# A helical minibinder against an Enterococcus response regulator

A loop phenylalanine, ringed by binder side chains in the starting model, was the most distinctive residue of the site. It belonged to the target, a LytR/AlgR family response regulator transcription factor from Enterococcus, possibly represented here by a single domain. All structures and effects were computed, and none was confirmed by experiment.

Target sequence: MFKIAICNDAEEINSQIEAFIHAYSLDSYKVDVFSDSYSLIQSLKNNDHMLYFLNIEKDNQGIEVAKTVRKYNLNAFIVFLANHKKYMSEIFEIRTFDYVLKPVTKERIFRIMDDISRLLNLNKKQFVFFS

Starting binder sequence: MTKEEVVEEFIRRLEEHAKKQPAIPEERKERFIKAQAEMLALQLEGVKSSENKIEVMKILLRRAEENIDLLQEELEE

Modelled complex:
Amino acid sequence: MFKIAICNDAEEINSQIEAFIHAYSLDSYKVDVFSDSYSLIQSLKNNDHMLYFLNIEKDNQGIEVAKTVRKYNLNAFIVFLANHKKYMSEIFEIRTFDYVLKPVTKERIFRIMDDISRLLNLNKKQFVFFS
Amino acid sequence: MTKEEVVEEFIRRLEEHAKKQPAIPEERKERFIKAQAEMLALQLEGVKSSENKIEVMKILLRRAEENIDLLQEELEE
Repeated sequence: MFKIAICNDAEEINSQIEAFIHAYSLDSYKVDVFSDSYSLIQSLKNNDHMLYFLNIEKDNQGIEVAKTVRKYNLNAFIVFLANHKKYMSEIFEIRTFDYVLKPVTKERIFRIMDDISRLLNLNKKQFVFFS
Repeated sequence: MTKEEVVEEFIRRLEEHAKKQPAIPEERKERFIKAQAEMLALQLEGVKSSENKIEVMKILLRRAEENIDLLQEELEE
């Protein structure tokens, strides 16, 4: 089961992303939503999420979360969510999969999920999400 | 092609694209390219065929190019 973490304090945005992931594939992904960085960081001890959507707009919390995620999982895909491209300079050297400007669209989420599912399929002996 | 050869080709293509990004300091380009190459190397573990390795590289290259373009746009403002 491919597990996805969403860490953002805007509940409407979290719900939109979760809905887009379900519209992409109803049964292939488990989505866990974290309303704050502290709860996500505590979850790292017992969880193995493979894709993280992290908000970086306030006080660099998303950047520190990403660095902590990397301590636990070098292979995790990290996608930053931001309301402005000005934060790009702060995260440029962090190993990130994507940087998404709000508003988050269904088209953008589908592109991300399509790329990830293709990467998983190409690296598999046992994982096929769908053809 | 080997994993190492695919990673080398990725670096070459991303360096060529990065030449189009004059607002980004060369030292930052180098760190970015290194980080993206490390991600590619991790994603290539367990990928057997040359065709699949190249497809993985193309996916990650396209995304890296989009990211570096976005930073260039930010710095031009």

That phenylalanine, Phe92, lay near the target's Met88 and Glu93. Further along, the target presented Phe97, Leu119 and Leu122, bordered by the charged Asp98, Arg111, Asp115 and Arg118. The 77-residue binder met this surface mainly through its second and third helices. Each variant was built on the best design so far, called the parent, and compared with it.

## The Phe92 loop and the surface around Phe97

The predicted verdict on Arg28Tyr + Arg63Asn was unchanged binding. On the second helix, Tyr28 kept the packing against target Phe92 but lost the arginine's hydrogen bonds to Ser89 and salt bridge to Glu93. On the third, Asn63 kept a hydrogen bond to the target's Phe97 backbone but gave up salt bridges to Asp98 and Asp115. These bridges appeared dispensable, although new packing by binder Arg31 and Ala35 may have compensated.

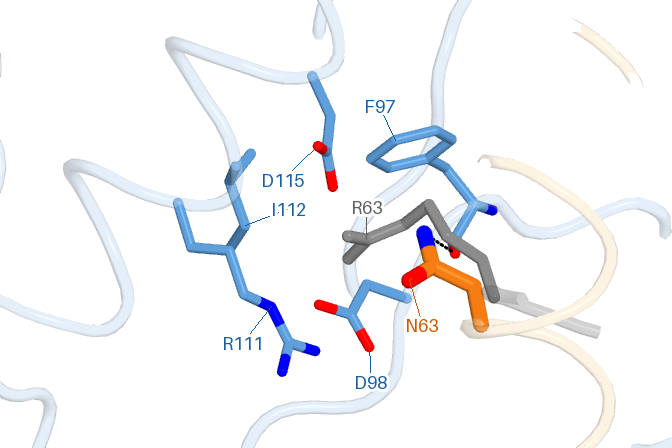
Arg63Asn, with the old side chain in gray, the new one in orange and target Phe97, Asp98, Arg111, Ile112 and Asp115 in blue. Only one of the repeated predictions is pictured each time, with dashes for its possible hydrogen bonds; a bond that most other predictions lack is treated as absent in the text.

Variant Leu60Lys was predicted to lower affinity. The third-helix leucine had packed against target Phe97 and Leu119, which lysine only grazed, and binder Gln43 lost contact with target Phe77. A charged group was probably ill suited to this hydrophobic patch.

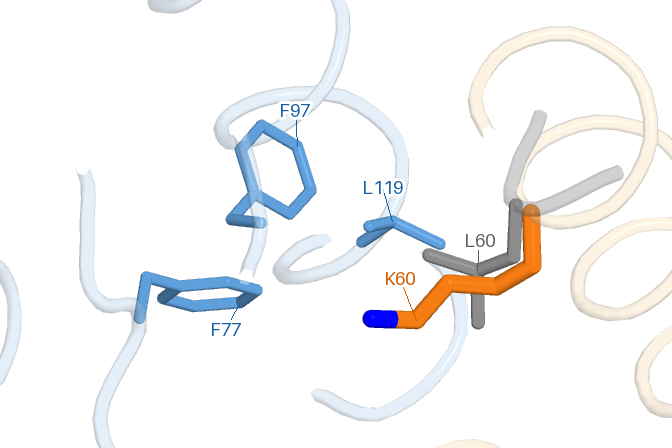
Leu60Lys with target Phe77, Phe97 and Leu119.

With Phe32Ala + Val47Ile in place, modelled binding was about the same as for the parent. Ala32 still reached target Phe92 from the second helix, and Ile47, in a loop, rested on target Asn123 as valine had. The aromatic ring at 32 therefore seemed unnecessary.

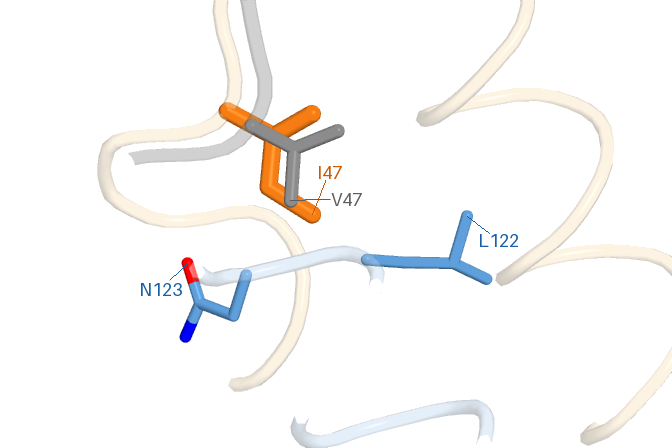
Val47Ile with target Leu122 and Asn123.

Ala35Lys left the computed interaction undisturbed. Like alanine, the second-helix lysine only brushed target Glu93 and Arg95, forming no salt bridge despite the nearby acid.

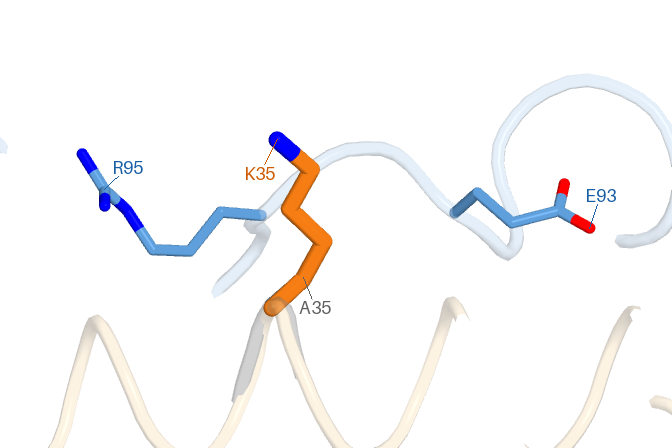
Ala35Lys with target Glu93 and Arg95.

For Glu55Asp + Leu71Asp, both on the third helix, the prediction was unchanged binding. The shorter Asp55 lost the salt bridge to target Arg118 but stayed against Leu122. Asp71 retained the leucine's contacts with target Met88 and Phe92, though not Ser89. Tolerance of an acid suggested that position 71 was partly exposed to solvent.

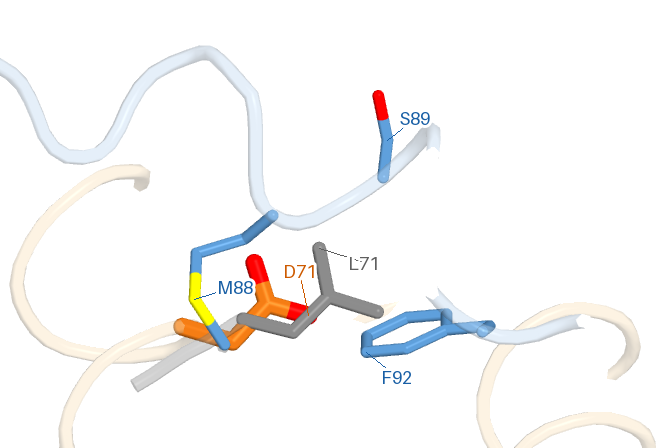
Leu71Asp with target Met88, Ser89 and Phe92.

Variant Ala35Val + Leu71Glu was predicted to preserve affinity. Val35 packed against target Glu93 and Arg95, while Glu71 kept the leucine's partners and added a hydrogen bond to the target's Ser89 backbone. Binder Arg28 lost its polar contacts, so gains and losses may have cancelled.

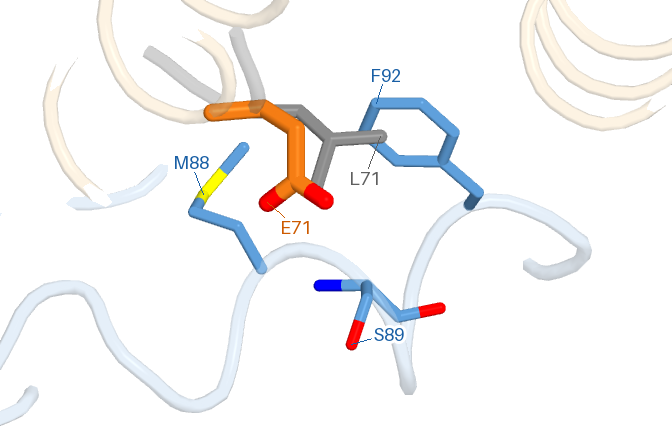
Leu71Glu with target Met88, Ser89 and Phe92.

## Met88 and its surroundings

With Asn67Gly in place, predicted binding was stronger than for the parent. Asparagine had packed against target Met88 from the third helix, whereas glycine merely skimmed Phe92. No new contact explained the gain, but removing an amide from a largely nonpolar setting may have relieved a desolvation cost. This variant became the parent.

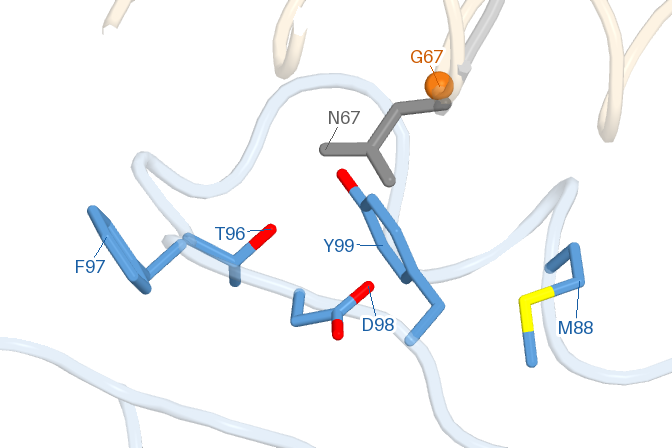
Asn67Gly with target Met88, Thr96, Phe97, Asp98 and Tyr99.

Arg28Met + Gly67Met reinforced the modelled interaction. Met67 reached into the space that glycine had left, packing against target Met88, Thr96, Phe97 and Asp98. Met28 kept contact with target Phe92 without the arginine's bonds to Ser89 and Glu93, and binder Gln36 gained a hydrogen bond to the target's Thr96 backbone. A flexible nonpolar chain at 67 offered a plausible explanation, although neither mutation was tested alone. Both were carried forward.

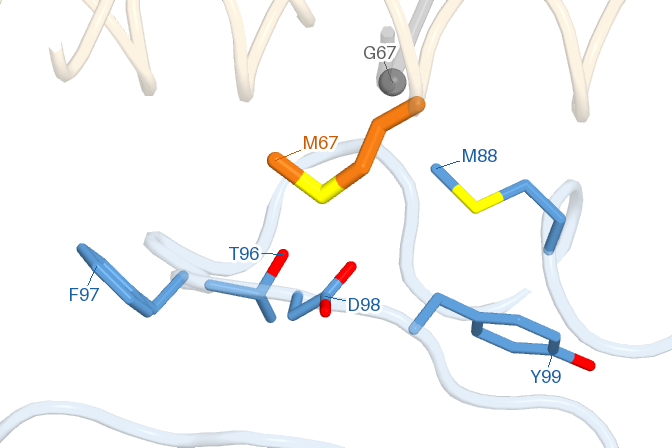
Gly67Met with target Met88, Thr96, Phe97, Asp98 and Tyr99.

## Charged borders and the rim

The computed verdict on Met28Ile + Arg63Ile was unchanged binding. Ile28 took over the contact with target Phe92. Ile63 packed against target Phe97, Asp98 and Asp115 without the arginine's salt bridges. Losing those bridges may have been offset by removing a positive charge from beside target Arg111.

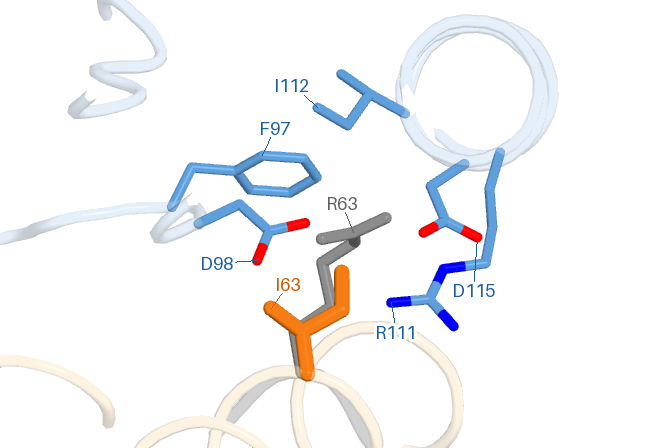
Arg63Ile with target Phe97, Asp98, Arg111, Ile112 and Asp115.

Variant Arg31Gln + Glu73Arg was classed as affinity-preserving in the model. On the second helix, Gln31 lost the salt bridge to target Glu93 and most of the contact with Phe92. Near the end of the third, Arg73 had no stable partner, whereas glutamate had paired with target Lys85. Such ion pairs probably contributed little because water competed for them.

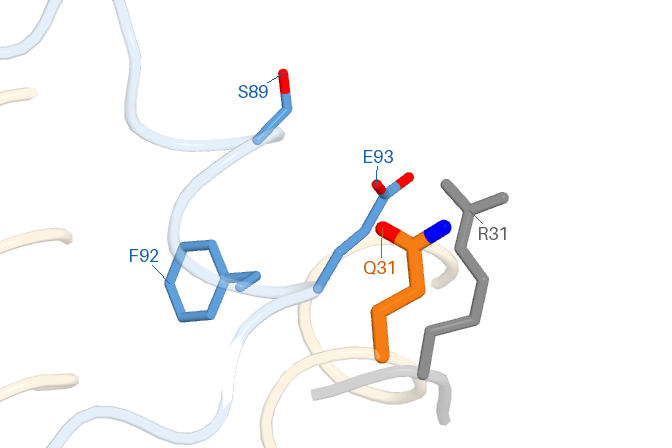
Arg31Gln with target Ser89, Phe92 and Glu93.

With Arg31Tyr + Leu42Asn in place, expected binding was close to the parent's. Tyr31 lay against target Phe92 but no longer engaged Glu93. Asn42, on the second helix, gave up the leucine's packing on target Leu74, suggesting that this hydrophobic contact was peripheral.

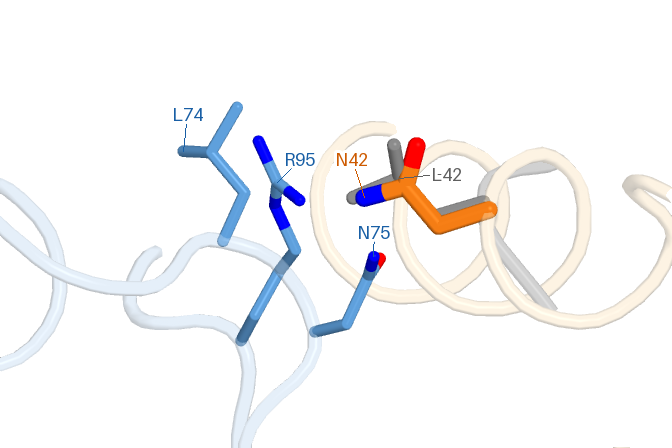
Leu42Asn with target Leu74, Asn75 and Arg95.

After Arg31Lys, the predicted interaction was undisturbed. Lysine preserved both the charge and the packing against target Phe92 and Glu93, but not the salt bridge. Position 31 again showed no particular need for arginine.

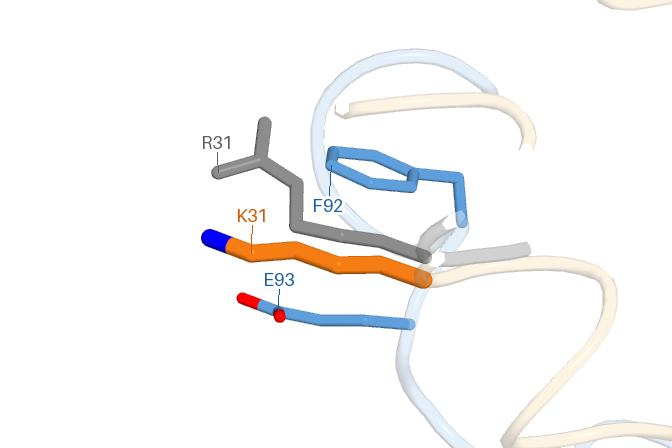
Arg31Lys with target Phe92 and Glu93.

For Arg63Asn + Glu66Ala, the modelled verdict was unchanged binding. Asn63 exchanged the arginine's packing and salt bridges for a hydrogen bond to the target's Phe97 backbone. One helical turn away, Ala66 lost the glutamate's salt bridge to target Arg111, but also its proximity to the like-charged Asp98. Attraction and repulsion may have been removed in similar measure.

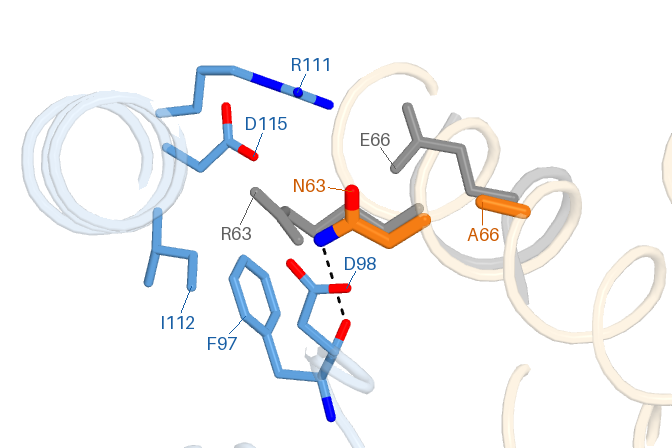
Arg63Asn + Glu66Ala with target Phe97, Asp98, Arg111, Ile112 and Asp115.

Variant Arg63Glu + Leu75Pro was computed to lower affinity. Glu63 paired with target Arg111 but placed a negative charge near Asp98 and Asp115, the arginine's former partners. Leu75 had scarcely reached target Ser89, yet proline could have distorted the end of the third helix, and binder Leu71 did lose its Ser89 contact. Either mutation could have been responsible.

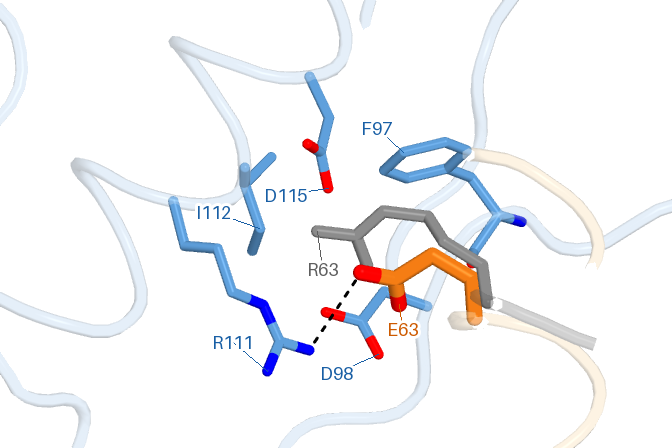
Arg63Glu with target Phe97, Asp98, Arg111, Ile112 and Asp115.

With Lys58Arg in place, predicted binding roughly matched the parent's. Neither side chain made lasting contact with the target from this third-helix position, and the charge was conserved.

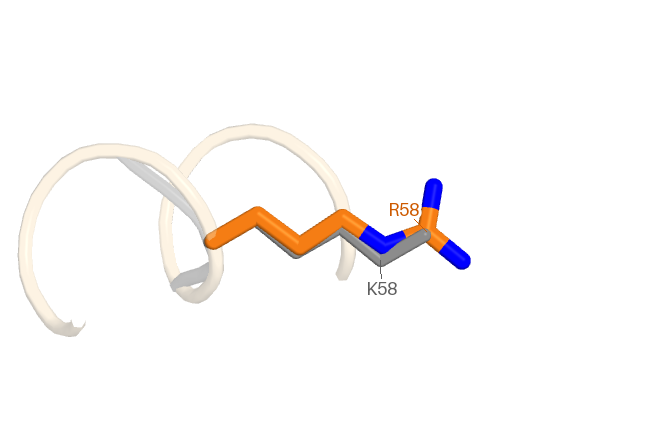
Lys58Arg, with no target residue close enough to be drawn.

Leu42Glu left the modelled interaction essentially intact. Glutamate lost the packing on target Leu74 and approached Arg95 without forming a salt bridge. As with asparagine, the result suggested a permissive position on the rim.

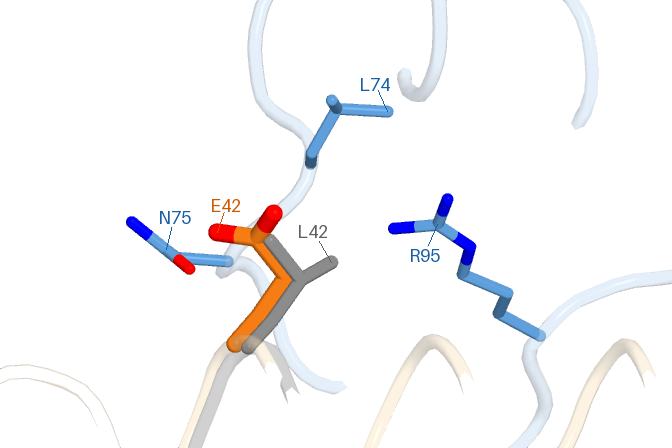
Leu42Glu with target Leu74, Asn75 and Arg95.

## The target helix from Arg111 to Asn123

The predicted verdict on Val47Glu + Asn52Tyr was reduced binding. Glu47 lost the valine's packing on target Asn123. Tyr52, early in the third helix, kept the contact with target Leu122, reached Gln126 and hydrogen-bonded to Asn123. However, binder Glu45 lost its backbone hydrogen bond to Asn123, and binder Val56 parted from Leu122. The new charge, the bulky ring or both may have unsettled this end of the interface.

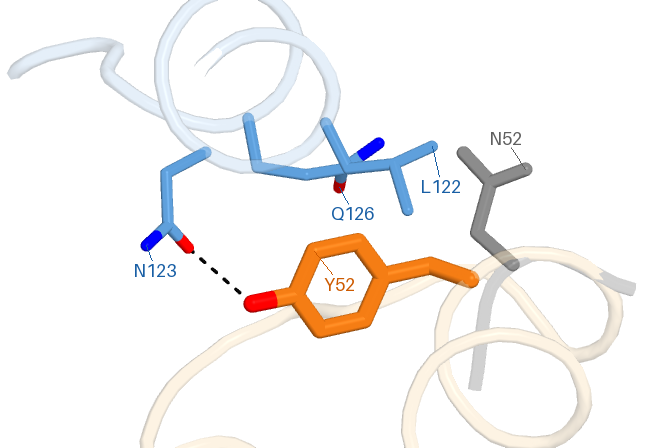
Asn52Tyr with target Leu122, Asn123 and Gln126.

Variant Arg63Tyr + Glu74Ala was predicted to enhance affinity. Tyr63 packed against target Phe97, Asp98, Arg111 and Asp115, replacing the arginine's salt bridges with a hydrogen bond to Asp115. A neutral ring with a hydroxyl plausibly suited this mixture of aromatic and charged neighbours. Near the end of the third helix, Ala74 touched only target Lys85, giving up the glutamate's packing on Lys86 and Met88 and its hydrogen bonds to Ser89. Alanine may instead have favored the helix or spared the cost of desolvating an acid. The contributions could not be separated, and both mutations were retained.

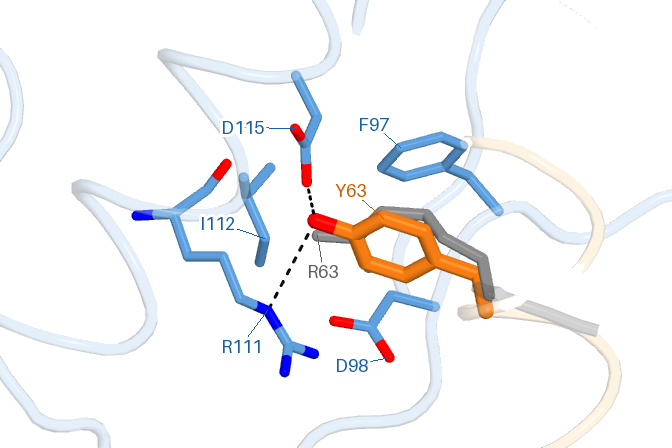
Arg63Tyr with target Phe97, Asp98, Arg111, Ile112 and Asp115.

## The interface as a whole

The best design carried Arg28Met + Arg63Tyr + Asn67Met + Glu74Ala. Its predicted binding was far better than that of the starting design, and its interface was modelled with confidence.

Final binder sequence: MTKEEVVEEFIRRLEEHAKKQPAIPEEMKERFIKAQAEMLALQLEGVKSSENKIEVMKILLRYAEEMIDLLQEALEE

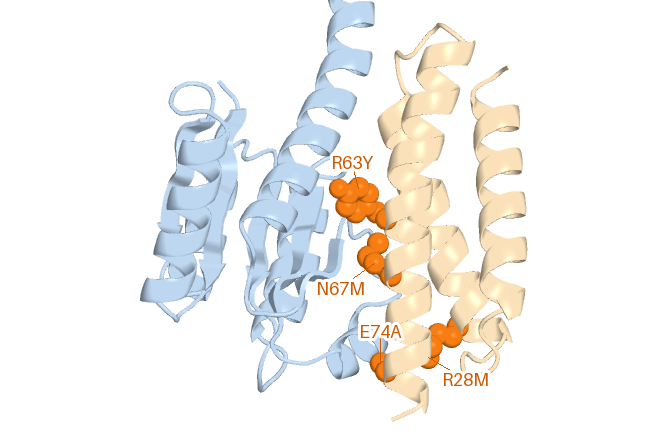
The final complex, with the target in pale blue, the binder in pale orange and the side chains that differ from the start as orange spheres.

The predictions favored nonpolar coverage of the target from Met88 through Phe97 to Leu119. On the binder, this meant leucine rather than lysine at 60, flanked by the unvaried Val56 and Ile59. At 67, glycine was preferred to asparagine, and methionine featured in the best design. Tyrosine at 63, tested only together with alanine at 74, covered Phe97 while hydrogen-bonding to Asp115. Methionine or isoleucine served at 28 against target Phe92. Binder positions 31, 35, 42, 58 and 71 tolerated varied side chains, and several salt bridges appeared expendable.

The clearest feature to avoid was a charge at binder position 60. The predictions also disfavored glutamate at 63 combined with proline at 75, and glutamate at 47 combined with tyrosine at 52. Both pairs lost the backbone hydrogen bond from binder Glu45 to target Asn123, which may therefore be worth preserving.